A methionine at the very tip of the target chain forms part of this site on riboflavin synthase, together with several loops and helices. The binder is a 64-residue minibinder with three helices. All structures and outcomes here are computed, and none has been checked by experiment.

Target sequence: MFTGIIEQTGTLVGLTDRGGVRRITVEAPGIAWRLREGDSLGVSGVCLTALDPDPTFFHADLAQETLDRTSLGSLAPGAHVNLELPTAAGSPLGGHIVQGHVDATGVMTALDPVIAESSPQFDRQTTDWTLKVRVPENVRQWMVHKGSVAVEGISLTIAAVDGAEIAIAILPLTYWRTNLHTLAVGAPMNIEADVLVKLAAMQMQTQKKSEFELTAEWLVANGY

Starting binder: QEEEEEEELKREIRAYLARRFPGMPPEDLNELVRLVARFLRGEELDDEEAEEFFEILLRARRAQ

This is the structural model for those sequences.
Amino acid sequence: MFTGIIEQTGTLVGLTDRGGVRRITVEAPGIAWRLREGDSLGVSGVCLTALDPDPTFFHADLAQETLDRTSLGSLAPGAHVNLELPTAAGSPLGGHIVQGHVDATGVMTALDPVIAESSPQFDRQTTDWTLKVRVPENVRQWMVHKGSVAVEGISLTIAAVDGAEIAIAILPLTYWRTNLHTLAVGAPMNIEADVLVKLAAMQMQTQKKSEFELTAEWLVANGY
Amino acid sequence: QEEEEEEELKREIRAYLARRFPGMPPEDLNELVRLVARFLRGEELDDEEAEEFFEILLRARRAQ
């Protein structure tokens, strides 16, 4: 189990295809020395198995389904990925329950500084950012105002929902310590919905929405 | 070994839920941990369990 608090980024330095499986090589000197063969770790929100690690590198195998259903299928050498170990004792406060099982791939539609670049108060190192992501229909029911979501394995809070698009306030620390600062508009983004929201949505479905009158209390209980 | 992995999972869930819903009665927290752990293992909740989960969440959110 993960929290969506990213320990560091890694850099893709190689890949090899064989029979529908892609082996990636990731340079991560701050984490690789802590890995043993067969350990699990989060790679941009995907739970992978570490293979053949050394002090600065590790390998992982990406099955065809992972290549097809996640942002990892789009990786090229030089790309940055977010890394998290599953059993980090003393994990930072914050985050949420993250399984490392991606529900869908969204698309980045914006990543803009909150303080305009023309402002005398602008400082690229300290500004907040607004991230916007277009999410596929199969996860939209779980995108809830003030709810949690994992994006590229990063635990984030949804600030607004507008149809297919979610907006997220990004702190400077999150922007610089994750792969976000390396991505451009149009980038694929792994989405994992919050397990608490999924469970709450199951109750709503079993009660048949057409027979259930929406109230402020019901909306609050489901994270709306 | 499977028993140890399950207890570790529940401990992690409990730590998170206690932070997310401070002041939750211990009985509610225990049941929420049980239900979330089952869901994370891929088990489906029946109607009674889903209703109980919803009621626990409703109480927890009202307390915040």
């Amino acid at each position: 189990m993960f929290t969506g608090i990213i320990e560091q980024t890694g850099t893709l330095v190689g890949l090899t295809d064989r029979g529908g499986v892609r082996r990636i090589t990731v340079e991560a000197p701050g984490i690789a020395w802590r890995l043993r063969e067969g350990d699990s770790l989060g790679v941009s929100g995907v739970c992978l198995t570490a293979l053949d690690p050394d002090p600065t590198f590790f390998h992982a195998d990406l099955a065809q389904e992972t290549l097809d259903r996640t942002s990892l299928g789009s990786l090229a050498p030089g790309a940055h990925v977010n890394l998290e170990l599953p059993t980090a004792a003393g994990s930072p406060l914050g985050g949420h329950i993250v399984q490392g099982h991606v529900d869908a791939t969204g698309v980045m539609t914006a990543l803009d500084p909150v303080i305009a670049e023309s402002s005398p108060q602008f400082d690229r190192q300290t500004t907040d950012w607004t991230l916007k992501v277009r999410v596929p229909e199969n996860v939209r029911q779980w995108m809830v105002h003030k709810g949690s979501v994992a994006v590229e394995g990063i635990s984030l809070t949804i600030a607004a929902v507008d149809g297919a698009e979610i907006a997220i306030a990004i702190l400077p620390l999150t922007y610089w310590r994750t792969n976000l600062h390396t991505l451009a508009v149009g980038a694929p983004m792994n989405i994992e919905a919050d397990v608490l929201v999924k469970l709450a949505a199951m109750q709503m479905q079993t009660q048949k929405k057409s027979e259930f009158e929406l109230t402020a209390e019901w909306l609050v209980a489901n994270g709306y | 070994q499977e028993e140890e992995e399950e207890e570790e999972l529940k401990r992690e869930i409990r730590a998170y839920l206690a932070r997310r819903f401070p002041g939750m009665p211990p009985e509610d927290l225990n049941e929420l941990v049980r239900l979330v752990a089952r869901f994370l293992r891929g088990e489906e909740l029946d109607d009674e369990e889903a209703e109980e989960f919803f009621e626990i969440l409703l109480r927890a959110r009202r307390a915040q």

Each trial makes one mutation in the parent, meaning the best design so far, which is replaced only when a variant improves on it.

The first trial is Tyr16Ser, in the binder's first helix, where the tyrosine rests against the target's His96 and Ile97. The mutation is expected to leave affinity about the same, so the parent stays. Serine hardly reaches either residue and binder Leu40 loses touch with Ile97, but binder Arg20 gains a salt bridge to target Asp194, which may compensate.

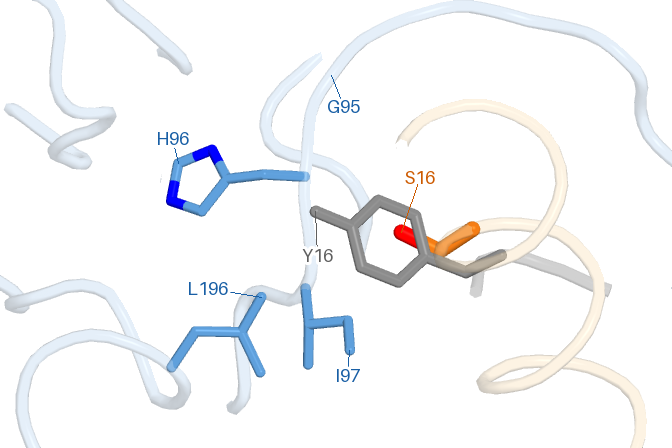
Tyr16Ser beside target His96 and Ile97, with the old side chain gray, the new one orange and target residues blue. Only one of the repeated predictions is pictured each time, with dashes for its possible hydrogen bonds; only those that persist from model to model count as bonds in the text.

Leu40Asn changes a second-helix leucine that contacts target Ile97, Gln99 and Val195 and hydrogen-bonds to Gln99 through its backbone. For this variant, predicted affinity falls. No reliable complex emerges, so there are no new contacts to read, but a polar amide is probably a poor match for the greasy isoleucine and valine.

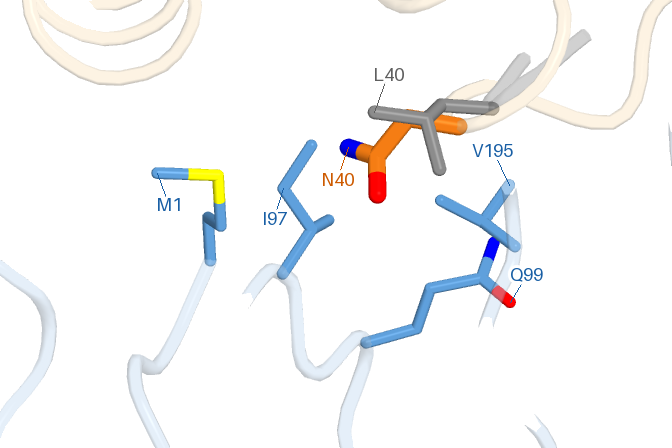
Leu40Asn with target Ile97, Gln99 and Val195.

Leu45Trp sits in the loop after the binder's second helix, where leucine leans on target Leu199. The variant is a weaker predicted hit than the parent. Its placement on the target is uncertain. Tryptophan is also hydrophobic, so its bulk or shape is the likelier problem.

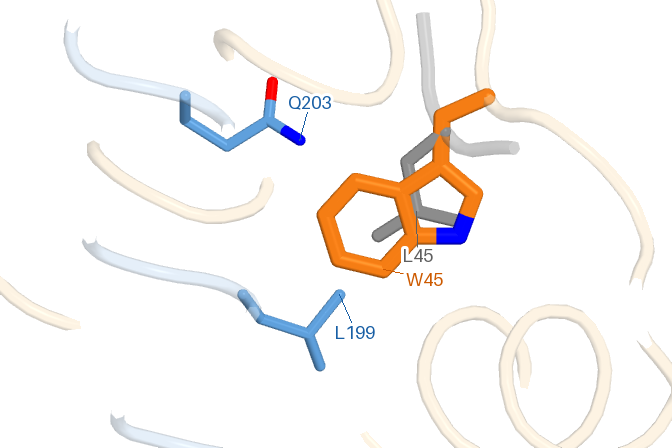
Leu45Trp with target Leu199 and Gln203.

Phe39Ile replaces a second-helix ring that lies across Val195, Lys198, Leu199 and Met202 on a target helix. The binder is now predicted to engage the target less readily, and again no dependable pose results. A shorter, branched side chain plausibly cannot cover the surface that the flat ring spans.

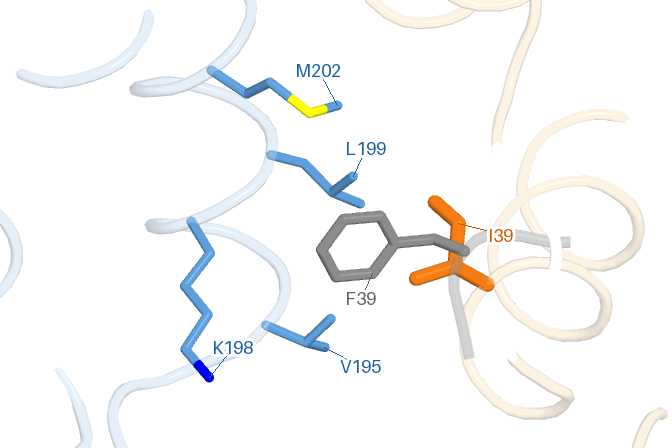
Phe39Ile with target Val195, Lys198, Leu199 and Met202.

Ala50Leu is in the binder's third helix, where alanine only grazes target Gln203. The mutation is expected to raise affinity, and this variant becomes the parent. Leucine packs against both Met202 and Gln203, while binder Arg61 picks up a hydrogen bond to target Asn222. The longer nonpolar side chain seems to fill space that alanine leaves empty.

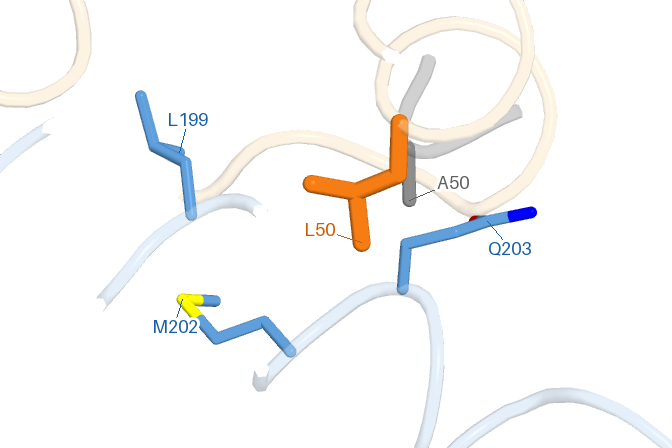
Ala50Leu with target Leu199, Met202 and Gln203.

One turn along, Phe54Ser removes a ring that touches target Ala200, Gln203, Thr215 and Leu219. Predicted affinity stays roughly level, and the parent is kept. Serine retains only Gln203, now with a hydrogen bond, while binder Leu58 loses target Trp218 and binder Arg61 loses Asn222. The new bond may offset some of the lost packing.

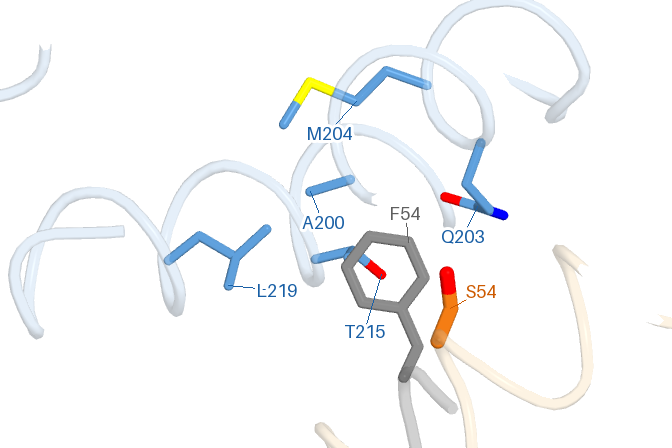
Phe54Ser with target Ala200, Gln203, Thr215 and Leu219.

Arg61Ile comes near the end of the third helix, where arginine lies against target Trp218, Asn222 and Tyr224 and hydrogen-bonds to Asn222. This variant is a stronger predicted hit and takes over as the parent, with Leu50 retained. Isoleucine contacts Trp218 and Asn222 without the hydrogen bond. Since nothing is added, the contacts alone do not explain the gain, though a compact hydrophobe may suit this aromatic neighborhood better than a flexible, charged chain.

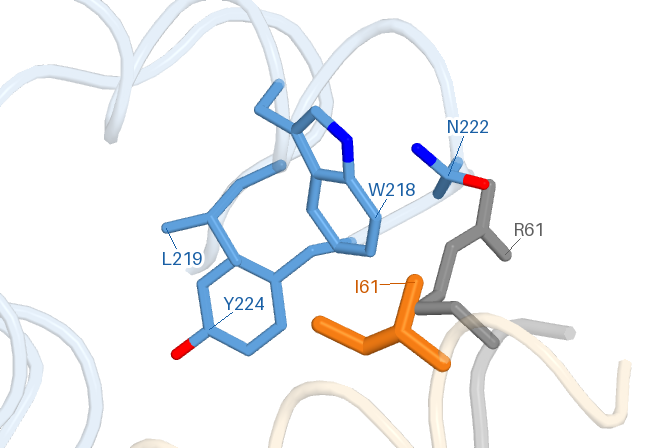
Arg61Ile with target Trp218, Asn222 and Tyr224.

Arg20Leu alters a first-helix arginine that hydrogen-bonds to the backbone of target Gly223 and rests on Tyr224. The binder is now predicted to bind far less readily. Leucine keeps the Tyr224 contact but cannot make the hydrogen bond. Binder Arg19 also loses its bond to the target's Gly94 backbone, and binder Leu58 and Ile61 slip off Trp218 and Asn222, respectively. Binder Tyr16 and Phe39 gain some packing, evidently too little. The arginine's polar tip probably helps hold the target's tail in place.

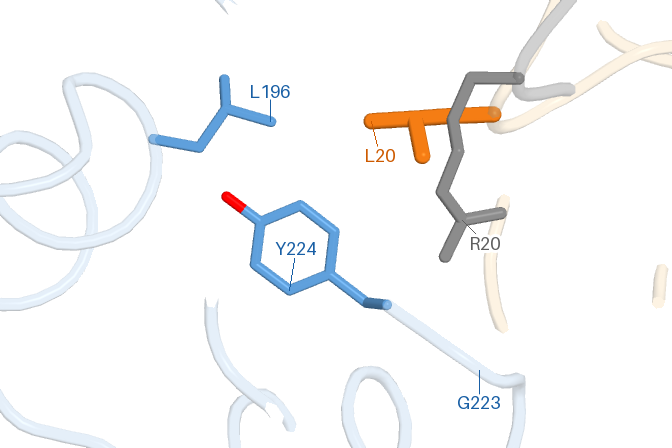
Arg20Leu with target Gly223 and Tyr224.

Glu12Ile is also in the first helix, with the glutamate lying against target Met1 and Thr87. Affinity is expected to remain about the same, so the mutation is not kept. Isoleucine holds both contacts and adds Ala88, and binder Glu8 packs against target Ala89 and bonds to its backbone. However, binder Arg19 loses its bond to Gly94, so gains and losses may cancel.

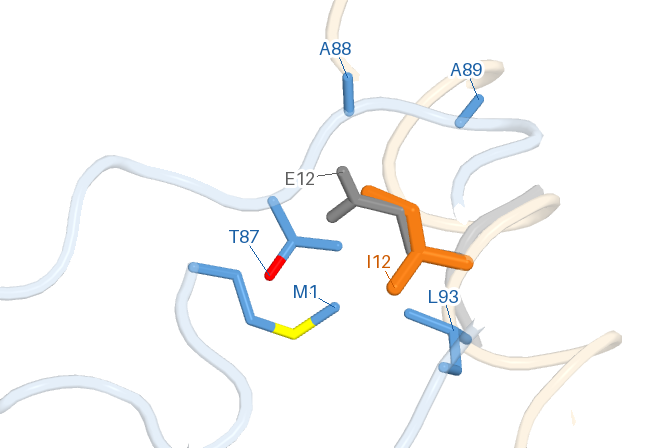
Glu12Ile with target Met1, Thr87, Ala88 and Ala89.

Phe53Met swaps out a third-helix ring seated on target Leu196, Leu199 and Ala200. For this variant, predicted affinity falls sharply, and the binder finds no convincing position on the target. Methionine is similarly nonpolar, which suggests that this patch needs the broad, rigid shape of the ring as well.

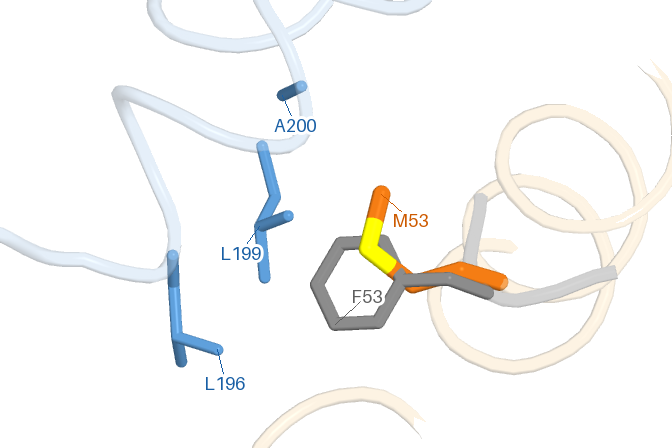
Phe53Met with target Leu196, Leu199 and Ala200.

Leu17Tyr changes a first-helix leucine that contacts target Leu196. The variant is a much weaker predicted hit than the parent. Tyrosine touches both Leu196 and Ile97, but binder Leu40 loses Ile97 and binder Arg19 loses its bond to Gly94. The larger ring may crowd its neighbors or bury its hydroxyl without a partner.

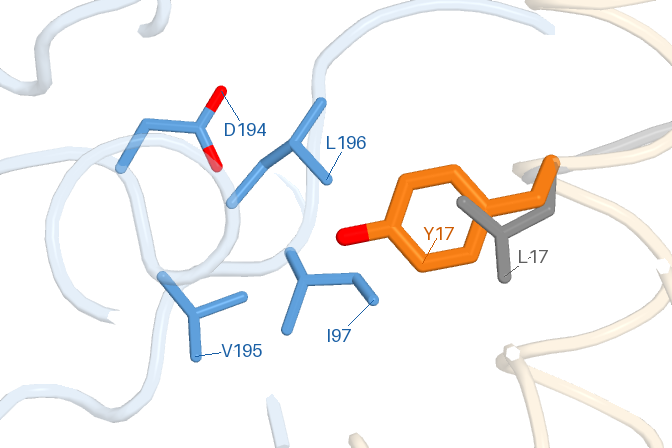
Leu17Tyr with target Ile97, Asp194, Val195 and Leu196.

Tyr16Ile revisits the binder tyrosine lying on target His96 and Ile97. The binder is now predicted to bind more readily, and Ile16 joins Leu50 and Ile61 in the new parent. Isoleucine keeps both contacts and adds target Thr3, while binder Leu17 now reaches Ile97. Given that serine was neutral in an earlier parent, the ring appears dispensable, and a compact hydrophobe probably lets this helix settle more snugly against the loop.

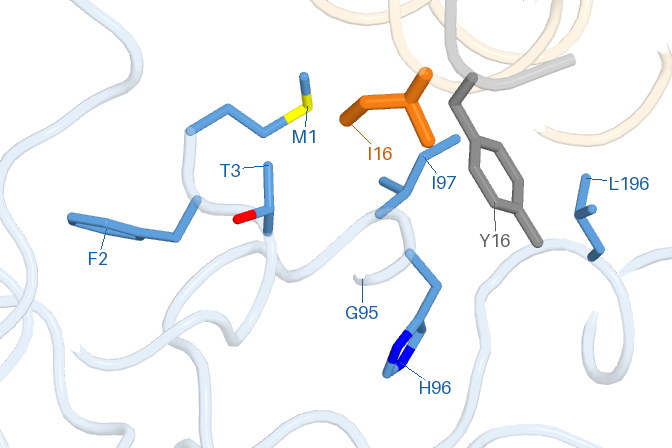
Tyr16Ile with target Thr3, His96 and Ile97.

Arg19Gln shortens a first-helix side chain that packs against target Leu93 and Gly94 and hydrogen-bonds to the backbones of Gly94 and Gly95. The mutation is expected to leave affinity essentially intact, and the parent stands. Glutamine keeps the Leu93 contact and the Gly94 bond, so a neutral hydrogen-bond donor seems sufficient here.

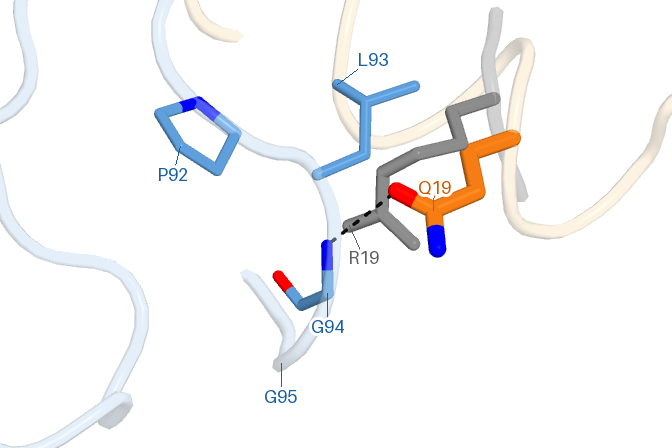
Arg19Gln with target Leu93, Gly94 and Gly95.

Phe54Asp returns to the third-helix phenylalanine, which in this parent touches target Ala200 and Gln203. Predicted affinity falls. Aspartate contacts only Gln203, and a new bond from binder Arg19 to the target's Pro92 backbone does not rescue it. Since serine was tolerated, albeit in an earlier parent, the cost probably comes from placing a negative charge near nonpolar surface more than from losing the ring.

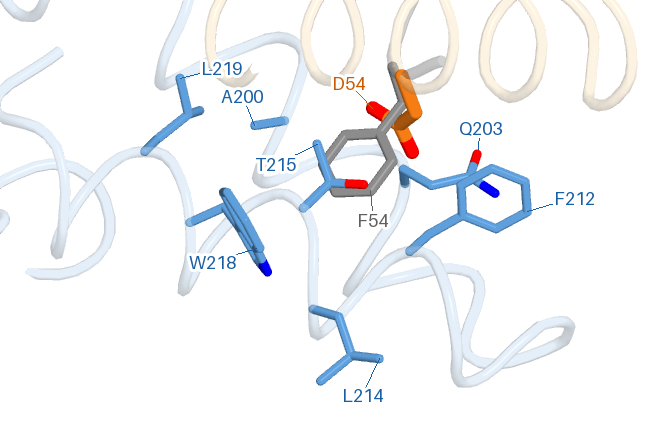
Phe54Asp with target Ala200, Gln203, Trp218 and Leu219.

Asp47Pro lies at the start of the binder's third helix, where aspartate touches target Thr206. The variant is a comparable predicted hit and is not carried forward. Proline keeps the same contact, and its rigid ring is often tolerated in the first turn of a helix, which may be why little changes.

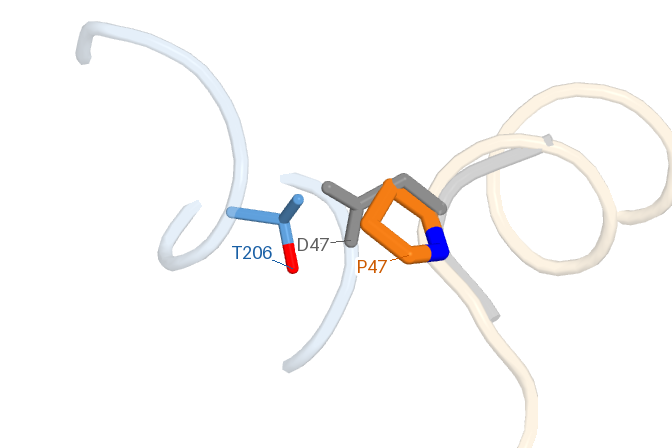
Asp47Pro with target Thr206.

The best design overall combines Ala50Leu, Arg61Ile and Tyr16Ile. It has a confidently modelled interface and is predicted to bind far better than the starting binder.

Final binder: QEEEEEEELKREIRAILARRFPGMPPEDLNELVRLVARFLRGEELDDEELEEFFEILLRAIRAQ

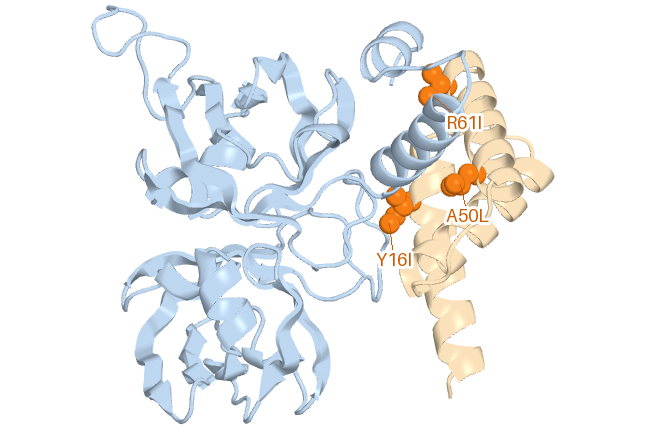
The final complex, with the target pale blue, the binder pale orange and the side chains that differ from the start as orange spheres.

For this target, the predictions favor a well-fitted hydrophobic face over the helix carrying Val195, Leu196, Leu199 and Met202. On the binder, that means phenylalanine at 39 and 53 and leucine at 17, 40 and 45. Around that core, they favor medium-sized aliphatic side chains: isoleucine at 16 against the target's His96 and Ile97, leucine at 50 against Met202 and Gln203, and isoleucine at 61 near Asn222 and Tyr224.

They also favor keeping binder Arg20, which in the final model forms a salt bridge with target Asp194 and a hydrogen bond to Tyr224. Binder positions 12, 19 and 47 look more forgiving, and 54 accepts serine. The changes to avoid are bulky aromatics at 17 or 45, replacing the rings at 39 or 53 with isoleucine or methionine respectively, a polar amide at 40, a negative charge at 54, and a purely nonpolar side chain at 20.